# Varying a nanobody against Helicobacter DsbC

An arginine sits between an isoleucine and a valine in a loop of the target, the putative thiol:disulfide interchange protein DsbC from Helicobacter. The binder is a 121-residue nanobody, numbered sequentially along its chain, with three variable loops, CDR1 to CDR3. All structures and outcomes here come from computation, not measurement.

Target sequence: MRFFSGLFLALGLFFVGCKDDKKIDSNAFSSGKEMQQDAKDAAQNIDKKSYAGLEGVFQDTGDITANGKYLLLVFGKNNCSYCEKLKNDLKKHKDLQEELKKDFSPYYINISYEKTHNFSFSDHQSAKVMTSQLANNIYSIRVTPTLIFGEKDGKTILEIPGYVRPEEFQKILAFITEGSWKKAKDAKERMGLLRKYLN

Starting nanobody: QVQLVETGGGLVQPGGSLRLSCTASGFTFDNDLWMWVRQAPGKGLEWLSSISDFSDSGFYADSVKGRFTISRDNAKNTLYLQMNSLQPDDTAVYFCAKIVFISFLDVEVYWGQGTQVTVSS

Predicted structure:
């Protein structure tokens, strides 16, 4: 048996934690204004080297939103050879980069770093989520890379564990934008439709 | 040659505990998912727990959550399953497995031979 399918199907329940009303203590920052701002900038940018050379595709992860498009979250980590292969493929395929920017709001989330992400969907609500909560609790990431495709409201359309070849990546993007997956009742059925589409 | 070897099975009384081990050899992949799966007499395979090579947090089936704990030791290339509060319904052959993602569409699963766990008075 080459695949244990029950392990990799996830319904896209986007659970944002209750807004924590705890005030950030302004005195917890012990530096002057410029040093305090330098520390804030470093914390917000800790993960940016993870997608160096792809900043024209992947957006800053401090504010994650669909921006009227389909959401794409690519989860990776340090020392992940297939994550590097995926990113290198993207660098070489300008057509794939343009397709991503056209209909998708793409983010690369490196789970080796811990930072606060501000999730904003559609029109109403934002939630602050730590990287570990996002990976472990919300999306239950078990392997890297993993691609999460979401609707404009943050509902998961597909969870795709593992490396995706550029040709498959293009077909997945087309599958989502064409919309035939909307007939499916659940994530398992959507994955079945995708597998048929890729053949 | 890729190999998974389970140890630690045996006979235990209801309410008892057992710790299973699974030692892997011959793997060169860096993004594997470890699993424990069991097969009770006359039943199909039941997924119990999974853990990645990069997180200390395991995932559990409802049937074992709170009683079973998955863990791993990267230095020893070994997977563990701590099983507490064992009941007769836990009687099964327990398999270690490792999932290797070659690509999204090309997933290989490697299985151990299994180890028998019997919970009986």
């Amino acid at each position: 048996m080459r695949f244990f399918s029950g392990l990799f199907l996830a319904l896209g329940l986007f659970f944002v934690g209750c807004k924590d009303d705890k005030k950030i203590d302004s005195n917890a920052f012990s530096s002057g204004k410029e040093m305090q701002q330098d520390a804030k900038d470093a914390a917000q940018n800790i993960d940016k080297k993870s997608y160096a050379g792809l900043e024209g595709v992947f957006q800053d992860t401090g504010d994650i939103t669909a921006n009227g498009k389909y959401l794409l979250l690519v989860f990776g980590k340090n020392n992940c050879s297939y994550c590097e292969k995926l990113k290198n493929d993207l660098k070489k395929h300008k057509d794939l980069q343009e397709e991503l920017k056209k209909d998708f709001s793409p983010y690369y989330i490196n789970i080796s770093y811990e930072k606060t992400h501000n999730f904003s969907f559609s029109d109403h609500q934002s939630a602050k989520v730590m990287t570990s909560q996002l990976a472990n609790n919300i999306y239950s990431i078990r392997v890297t890379p993993t691609l999460i495709f979401g609707e404009k409201d943050g509902k998961t359309i597909l969870e795709i564990p593992g490396y995706v070849r550029p040709e498959e990546f293009q077909k997945i993007l087309a599958f989502i934008t064409e919309g035939s997956w909307k007939k499916a009742k659940d994530a398992k059925e959507r994955m079945g439709l995708l597998r048929k589409y890729l053949n | 040659q890729v190999q998974l070897v389970e140890t630690g099975g045996g006979l235990v009384q209801p309410g008892g505990s057992l710790r299973l081990s699974c030692t892997a050899s011959g793997f060169t992949f860096d993004n594997d998912l470890w699993m424990w799966v069991r097969q009770a007499p006359g039943k199909g395979l039941e997924w119990l727990s999974s853990i990645s090579d990069f997180s200390d947090s395991g995932f559990y089936a409802d049937s074992v959550k709170g009683r079973f704990t998955i863990s791993r030791d990267n230095a020893k290339n070994t997977l563990y399953l701590q099983m507490n509060s064992l009941q007769p319904d836990d009687t099964a052959v327990y398999f270690c497995a490792k999932i290797v993602f070659i690509s999204f569409l090309d997933v290989e699963v490697y299985w151990g031979q299994g180890t028998q766990v019997t919970v009986s008075s």

1. Q: What does S50→D in CDR2 do? A: It brings a large predicted gain and becomes the running best. The starting nanobody cannot be placed reliably on the target, whereas D50 lies against target R142 and forms a salt bridge with it. Pairing these opposite charges probably helps settle the binder in place.

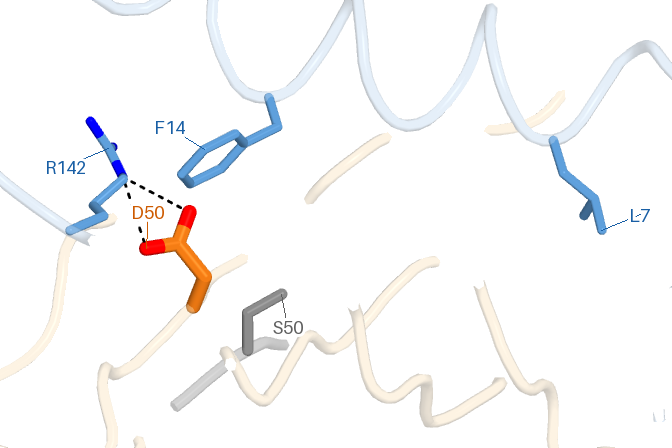
S50→D near target L7, F14 and R142, with the old side chain gray, the new one orange and target residues blue. The close-ups each come from a single predicted structure, whose polar contacts are dashed; the discussion ignores those that don't recur across predictions.

2. Q: How does L33→F in CDR1 fare? A: Predicted binding is stronger, and the substitution is carried forward. Leucine touches target F14 and R142, while phenylalanine touches only R142, whose flat charged group may suit an aromatic ring. Elsewhere, binder D30 and N31 gain packing against target C80 and Y82, and binder D53 forms a salt bridge with target K77, although contacts with target T144 and E168 are lost.

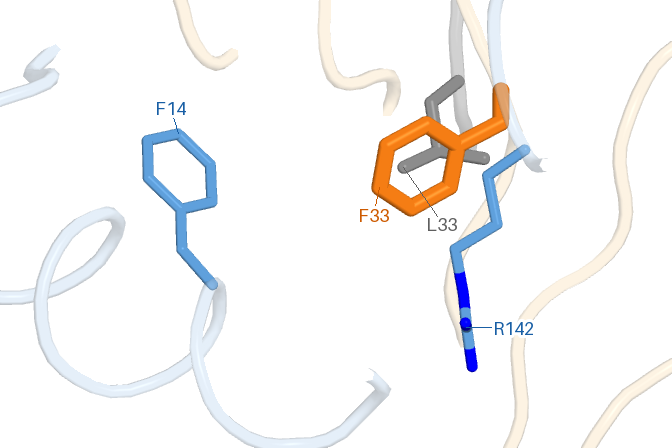
L33→F beside target F14 and R142.

3. Q: What follows from D50→S in CDR2? A: This is expected to hurt, so D50 stays. Serine only grazes target R142 and has no charge to sustain the salt bridge. Binder D53 also loses its bridge to target K77.

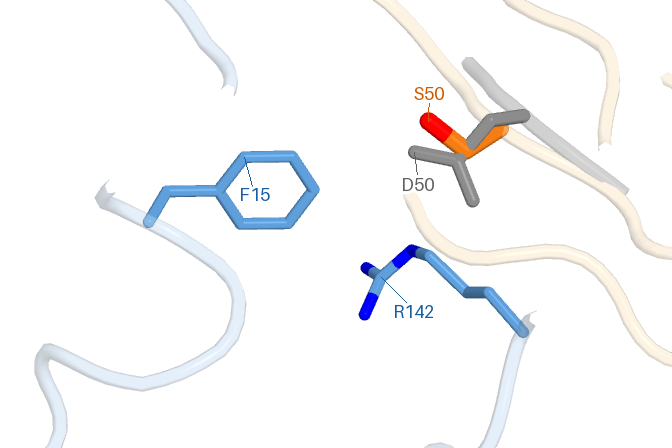
D50→S with target F15 and R142.

4. Q: What about F59→M + L105→I, in CDR2 and CDR3? A: Predicted binding is weaker, and neither is kept. Methionine still rests on target S140 and R142, and isoleucine, like leucine, only brushes target E168 and R195. Binder F104 leaves target P161 while binder W111 reaches target L11. These small changes do not clearly explain the loss.

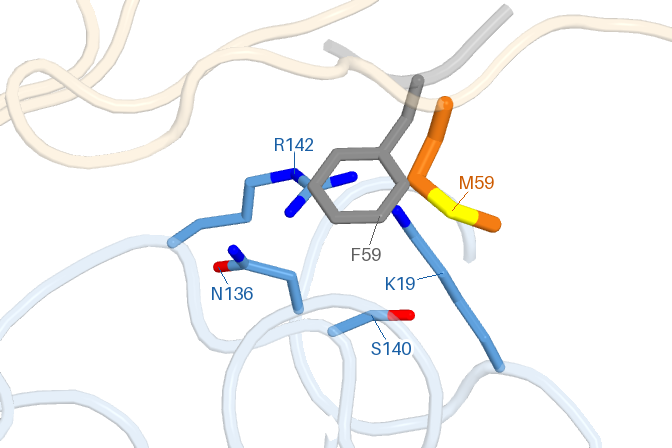
F59→M among target K19, N136, S140 and R142.

5. Q: How does I102→E in CDR3 compare? A: It is predicted to be tolerated, leaving the running best unchanged. Isoleucine hardly reaches target Y82 and Y163, whereas glutamate makes a hydrogen bond to Y82. Binder D30 loses its packing against target C80, which may offset the new bond.

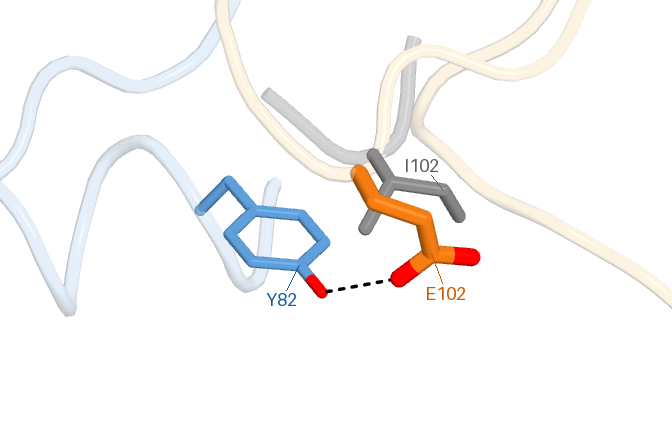
I102→E next to target Y82.

6. Q: What happens with D53→Y in CDR2? A: The predicted loss is large, and D53 remains. Aspartate pairs with target K77, but the bulky, neutral tyrosine finds no steady partner. Binder S55 also loses its hydrogen bond to target N136, and binder D30 its packing against target C80, suggesting a disturbance beyond the charge pair.

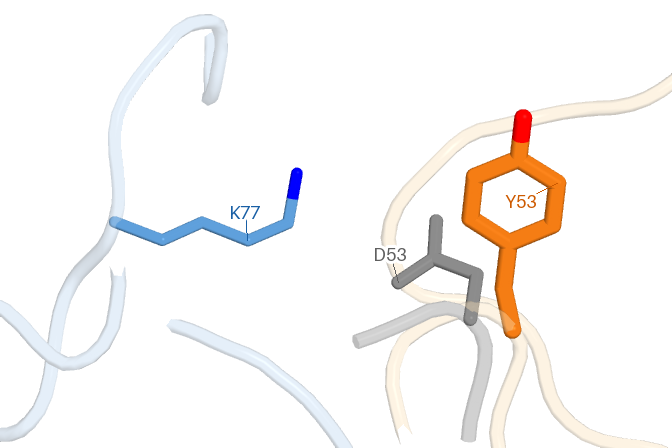
D53→Y beside target K77.

7. Q: What is the effect of F101→L + V107→W in CDR3? A: The pair is predicted to be damaging and is dropped. Leucine keeps phenylalanine's contacts with target V143 and P161 but misses G162. Tryptophan lies against target F4, S5 and F8, where valine only skims G6. That added packing apparently cannot make up for the losses, which include binder contacts with target K77, C80 and S81.

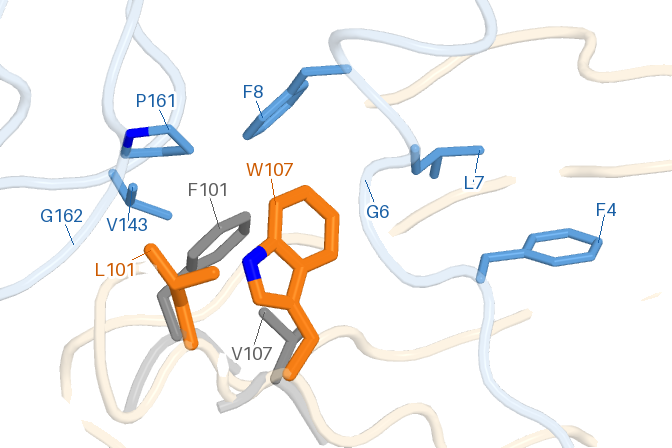
F101→L + V107→W with target F4, F8, V143, P161 and G162.

8. Q: Where does D53→P + S57→G in CDR2 lead? A: Predicted binding is far weaker, and the running best stands. Beforehand, D53 bridges to target K77 and S57 lightly touches target N136. Afterwards, the nanobody has no reliable placement. Proline restricts the backbone and glycine loosens it, so either might alter the loop's shape.

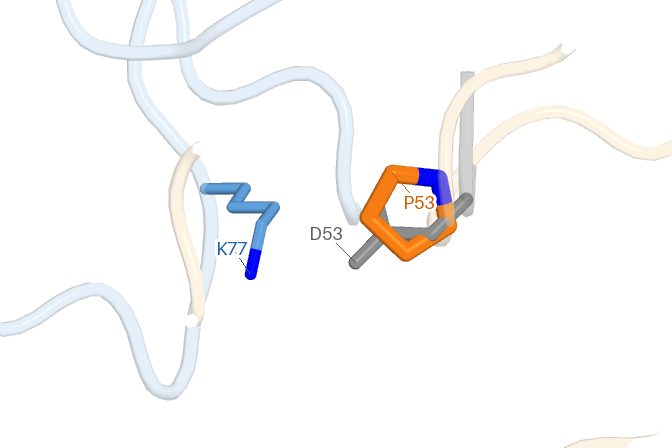
D53→P near target K77.

9. Q: How about F54→L in CDR2 + S103→D in CDR3? A: This is expected to hurt badly, and both are discarded. Leucine retains the ring's partners, target K77, I111 and I141 through V143, and adds T144. Aspartate stays against target Y163 and bridges to R165, but sits near the negative E168. Charge repulsion or a poorer fit for leucine could be responsible, as could lost contacts with target C80, N136 and P161.

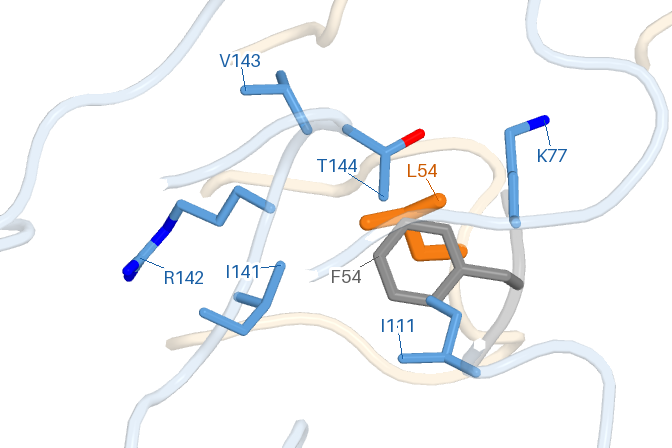
F54→L among target K77, I111 and I141 through T144.

10. Q: What comes of F101→I + I102→F in CDR3? A: Predicted binding is about the same, so the pair is not adopted. I101 holds on to target V143 and P161 and trades G162 for F15, while F102 turns a glancing contact with target Y82 into packing. These gains may balance lost contacts with target K77, C80 and N136.

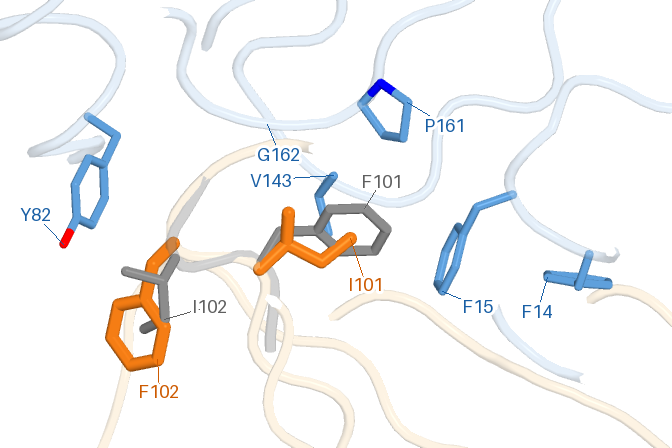
F101→I + I102→F with target F15, Y82, V143, P161 and G162.

11. Q: How does F101→E + V109→M in CDR3 turn out? A: It gives a large predicted loss and is set aside. Glutamate still touches target V143 and P161, though not G162, and a charge on this nonpolar surface is probably costly. Binder position 109 only skims the target's N-terminal stretch with either side chain. Contacts with target K77, C80 and Y82 are also lost.

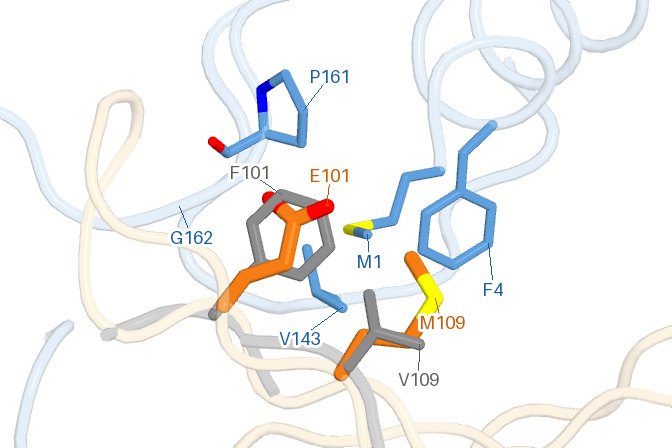
F101→E + V109→M near target M1, F4, V143, P161 and G162, with the old binder laid onto the new pose.

12. Q: What does I102→F + F104→W in CDR3 do? A: The pair is predicted to be advantageous and joins the running best. Binder position 102 remains marginal beside target Y82 and Y163. W104 keeps the packing against target I160, L194 and L198 and the backbone hydrogen bond with Y163, swaps P161 and M191 for G162 and V164, and adds a hydrogen bond to E168. Tryptophan's larger ring and NH group plausibly suit this greasy patch with an acidic edge, but neither substitution is tested alone.

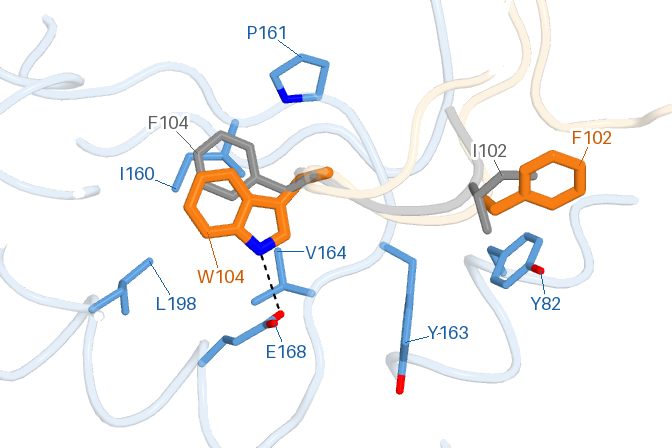
I102→F + F104→W with target Y82, I160, Y163, V164, E168 and L198.

13. Q: What happens with F54→I in CDR2? A: Predicted binding weakens, so F54 is retained. Isoleucine preserves contact with target I111, I141, R142 and V143 but not K77, and binder D30 loses its hydrogen bonding to target S81. The shorter, branched side chain probably fills this site less well than a ring.

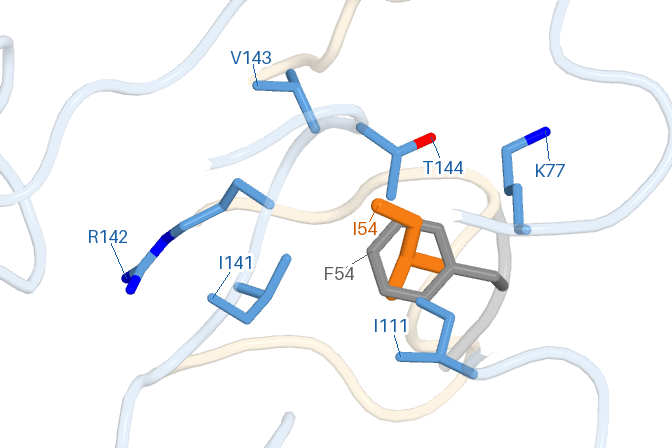
F54→I surrounded by target K77, I111 and I141 through T144.

14. Q: How does F101→R in CDR3 fare? A: It is predicted to be very damaging and is not kept. Arginine stays against target P161 and G162, even making a hydrogen bond to the P161 backbone, but gives up phenylalanine's packing with target F14 and V143, and the binder shifts. A polar bond seems a poor replacement for that hydrophobic contact.

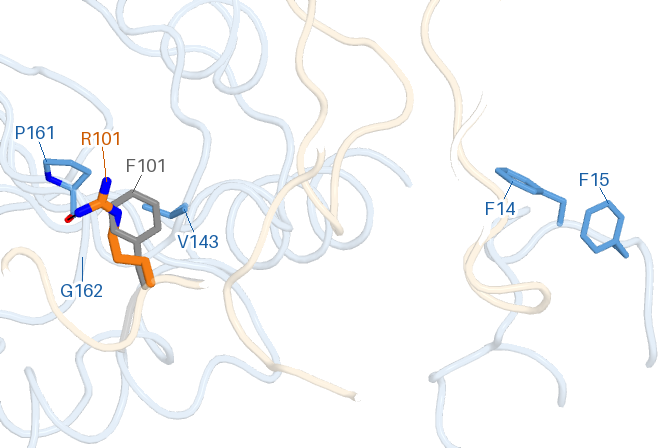
F101→R with target F14, F15, V143, P161 and G162.

15. Q: What about L105→R in CDR3? A: There is no clear predicted gain or loss, and L105 stays. Leucine scarcely meets target E168 and R195. Arginine forms a salt bridge with the first but approaches the positive charge of the second, and the pose moves. Attraction and repulsion may cancel.

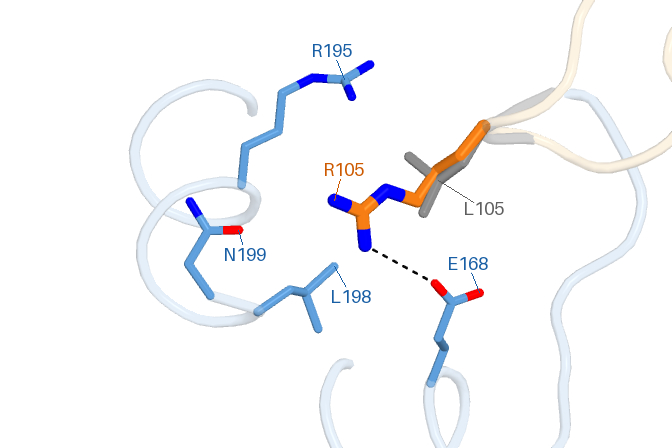
L105→R near target E168, R195, L198 and N199.

16. Q: What is the effect of F33→L in CDR1? A: The result is a predicted loss, so F33 remains. Leucine still touches target R142 and adds F15, while binder F101 leaves target G162 and binder D30 loses a hydrogen bond to the backbone of target S81. New contacts with target T144 and F8 apparently do not compensate, consistent with a preference for a ring beside the arginine.

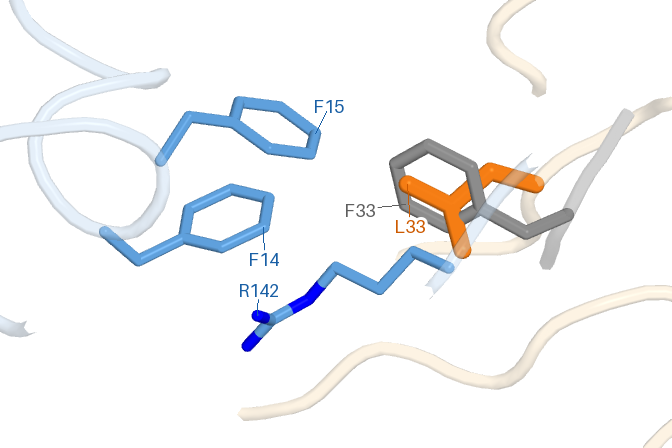
F33→L beside target F14, F15 and R142.

17. Q: How does E108→A in CDR3 compare? A: It is predicted to be tolerated, with the running best unchanged. Glutamate makes a salt bridge to target R2, whereas alanine has no lasting contact. A charge pair so near the chain's end may be too mobile or exposed to contribute much.

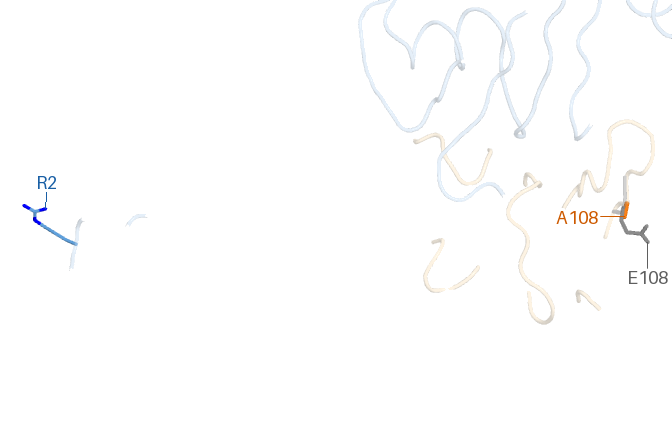
E108→A next to target R2.

18. Q: What follows from F33→L + D50→S, in CDR1 and CDR2? A: Predicted binding is much weaker, and neither is carried forward. Leucine still leans on target R142, but serine loses both the packing and the salt bridge there, and binder F101 leaves target G162. Each substitution also gives a predicted loss alone, suggesting that both positions help hold the arginine.

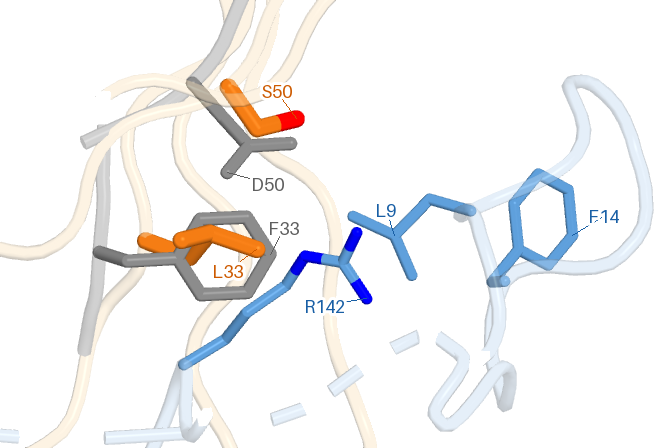
F33→L + D50→S with target L9, F14 and R142.

The overall best is variant 12, which carries L33→F + S50→D + I102→F + F104→W. Its predicted binding is far stronger than that of the start, and its interface is modelled with confidence.

Final nanobody: QVQLVETGGGLVQPGGSLRLSCTASGFTFDNDFWMWVRQAPGKGLEWLSDISDFSDSGFYADSVKGRFTISRDNAKNTLYLQMNSLQPDDTAVYFCAKIVFFSWLDVEVYWGQGTQVTVSS

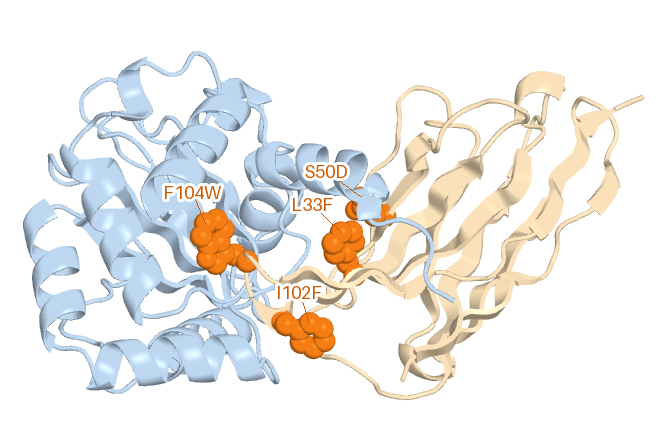
The whole final complex, with the target pale blue, the binder pale orange and side chains that differ from the start as orange spheres.

The predictions favor a binder that surrounds target R142, with aspartate at position 50 for its charge and phenylalanines at 33 and 54 for packing. Binder position 53 does best as aspartate facing target K77, although variant 10 loses that bridge at no net predicted cost.

In CDR3, they favor a hydrophobic side chain at 101, against target V143 and P161. They also favor tryptophan at 104, tested together with phenylalanine at 102, reaching from the target's I160, L194 and L198 patch to E168. Binder positions 102, 105 and 108 appear more forgiving.

The predictions argue against a charge at binder position 101, serine at 50, smaller aliphatic side chains at 33 or 54, and tyrosine or possibly proline at 53. The predicted value of a salt bridge depends on where it sits: those to target R2 and E168 make little difference, while the one to R142 is worth preserving.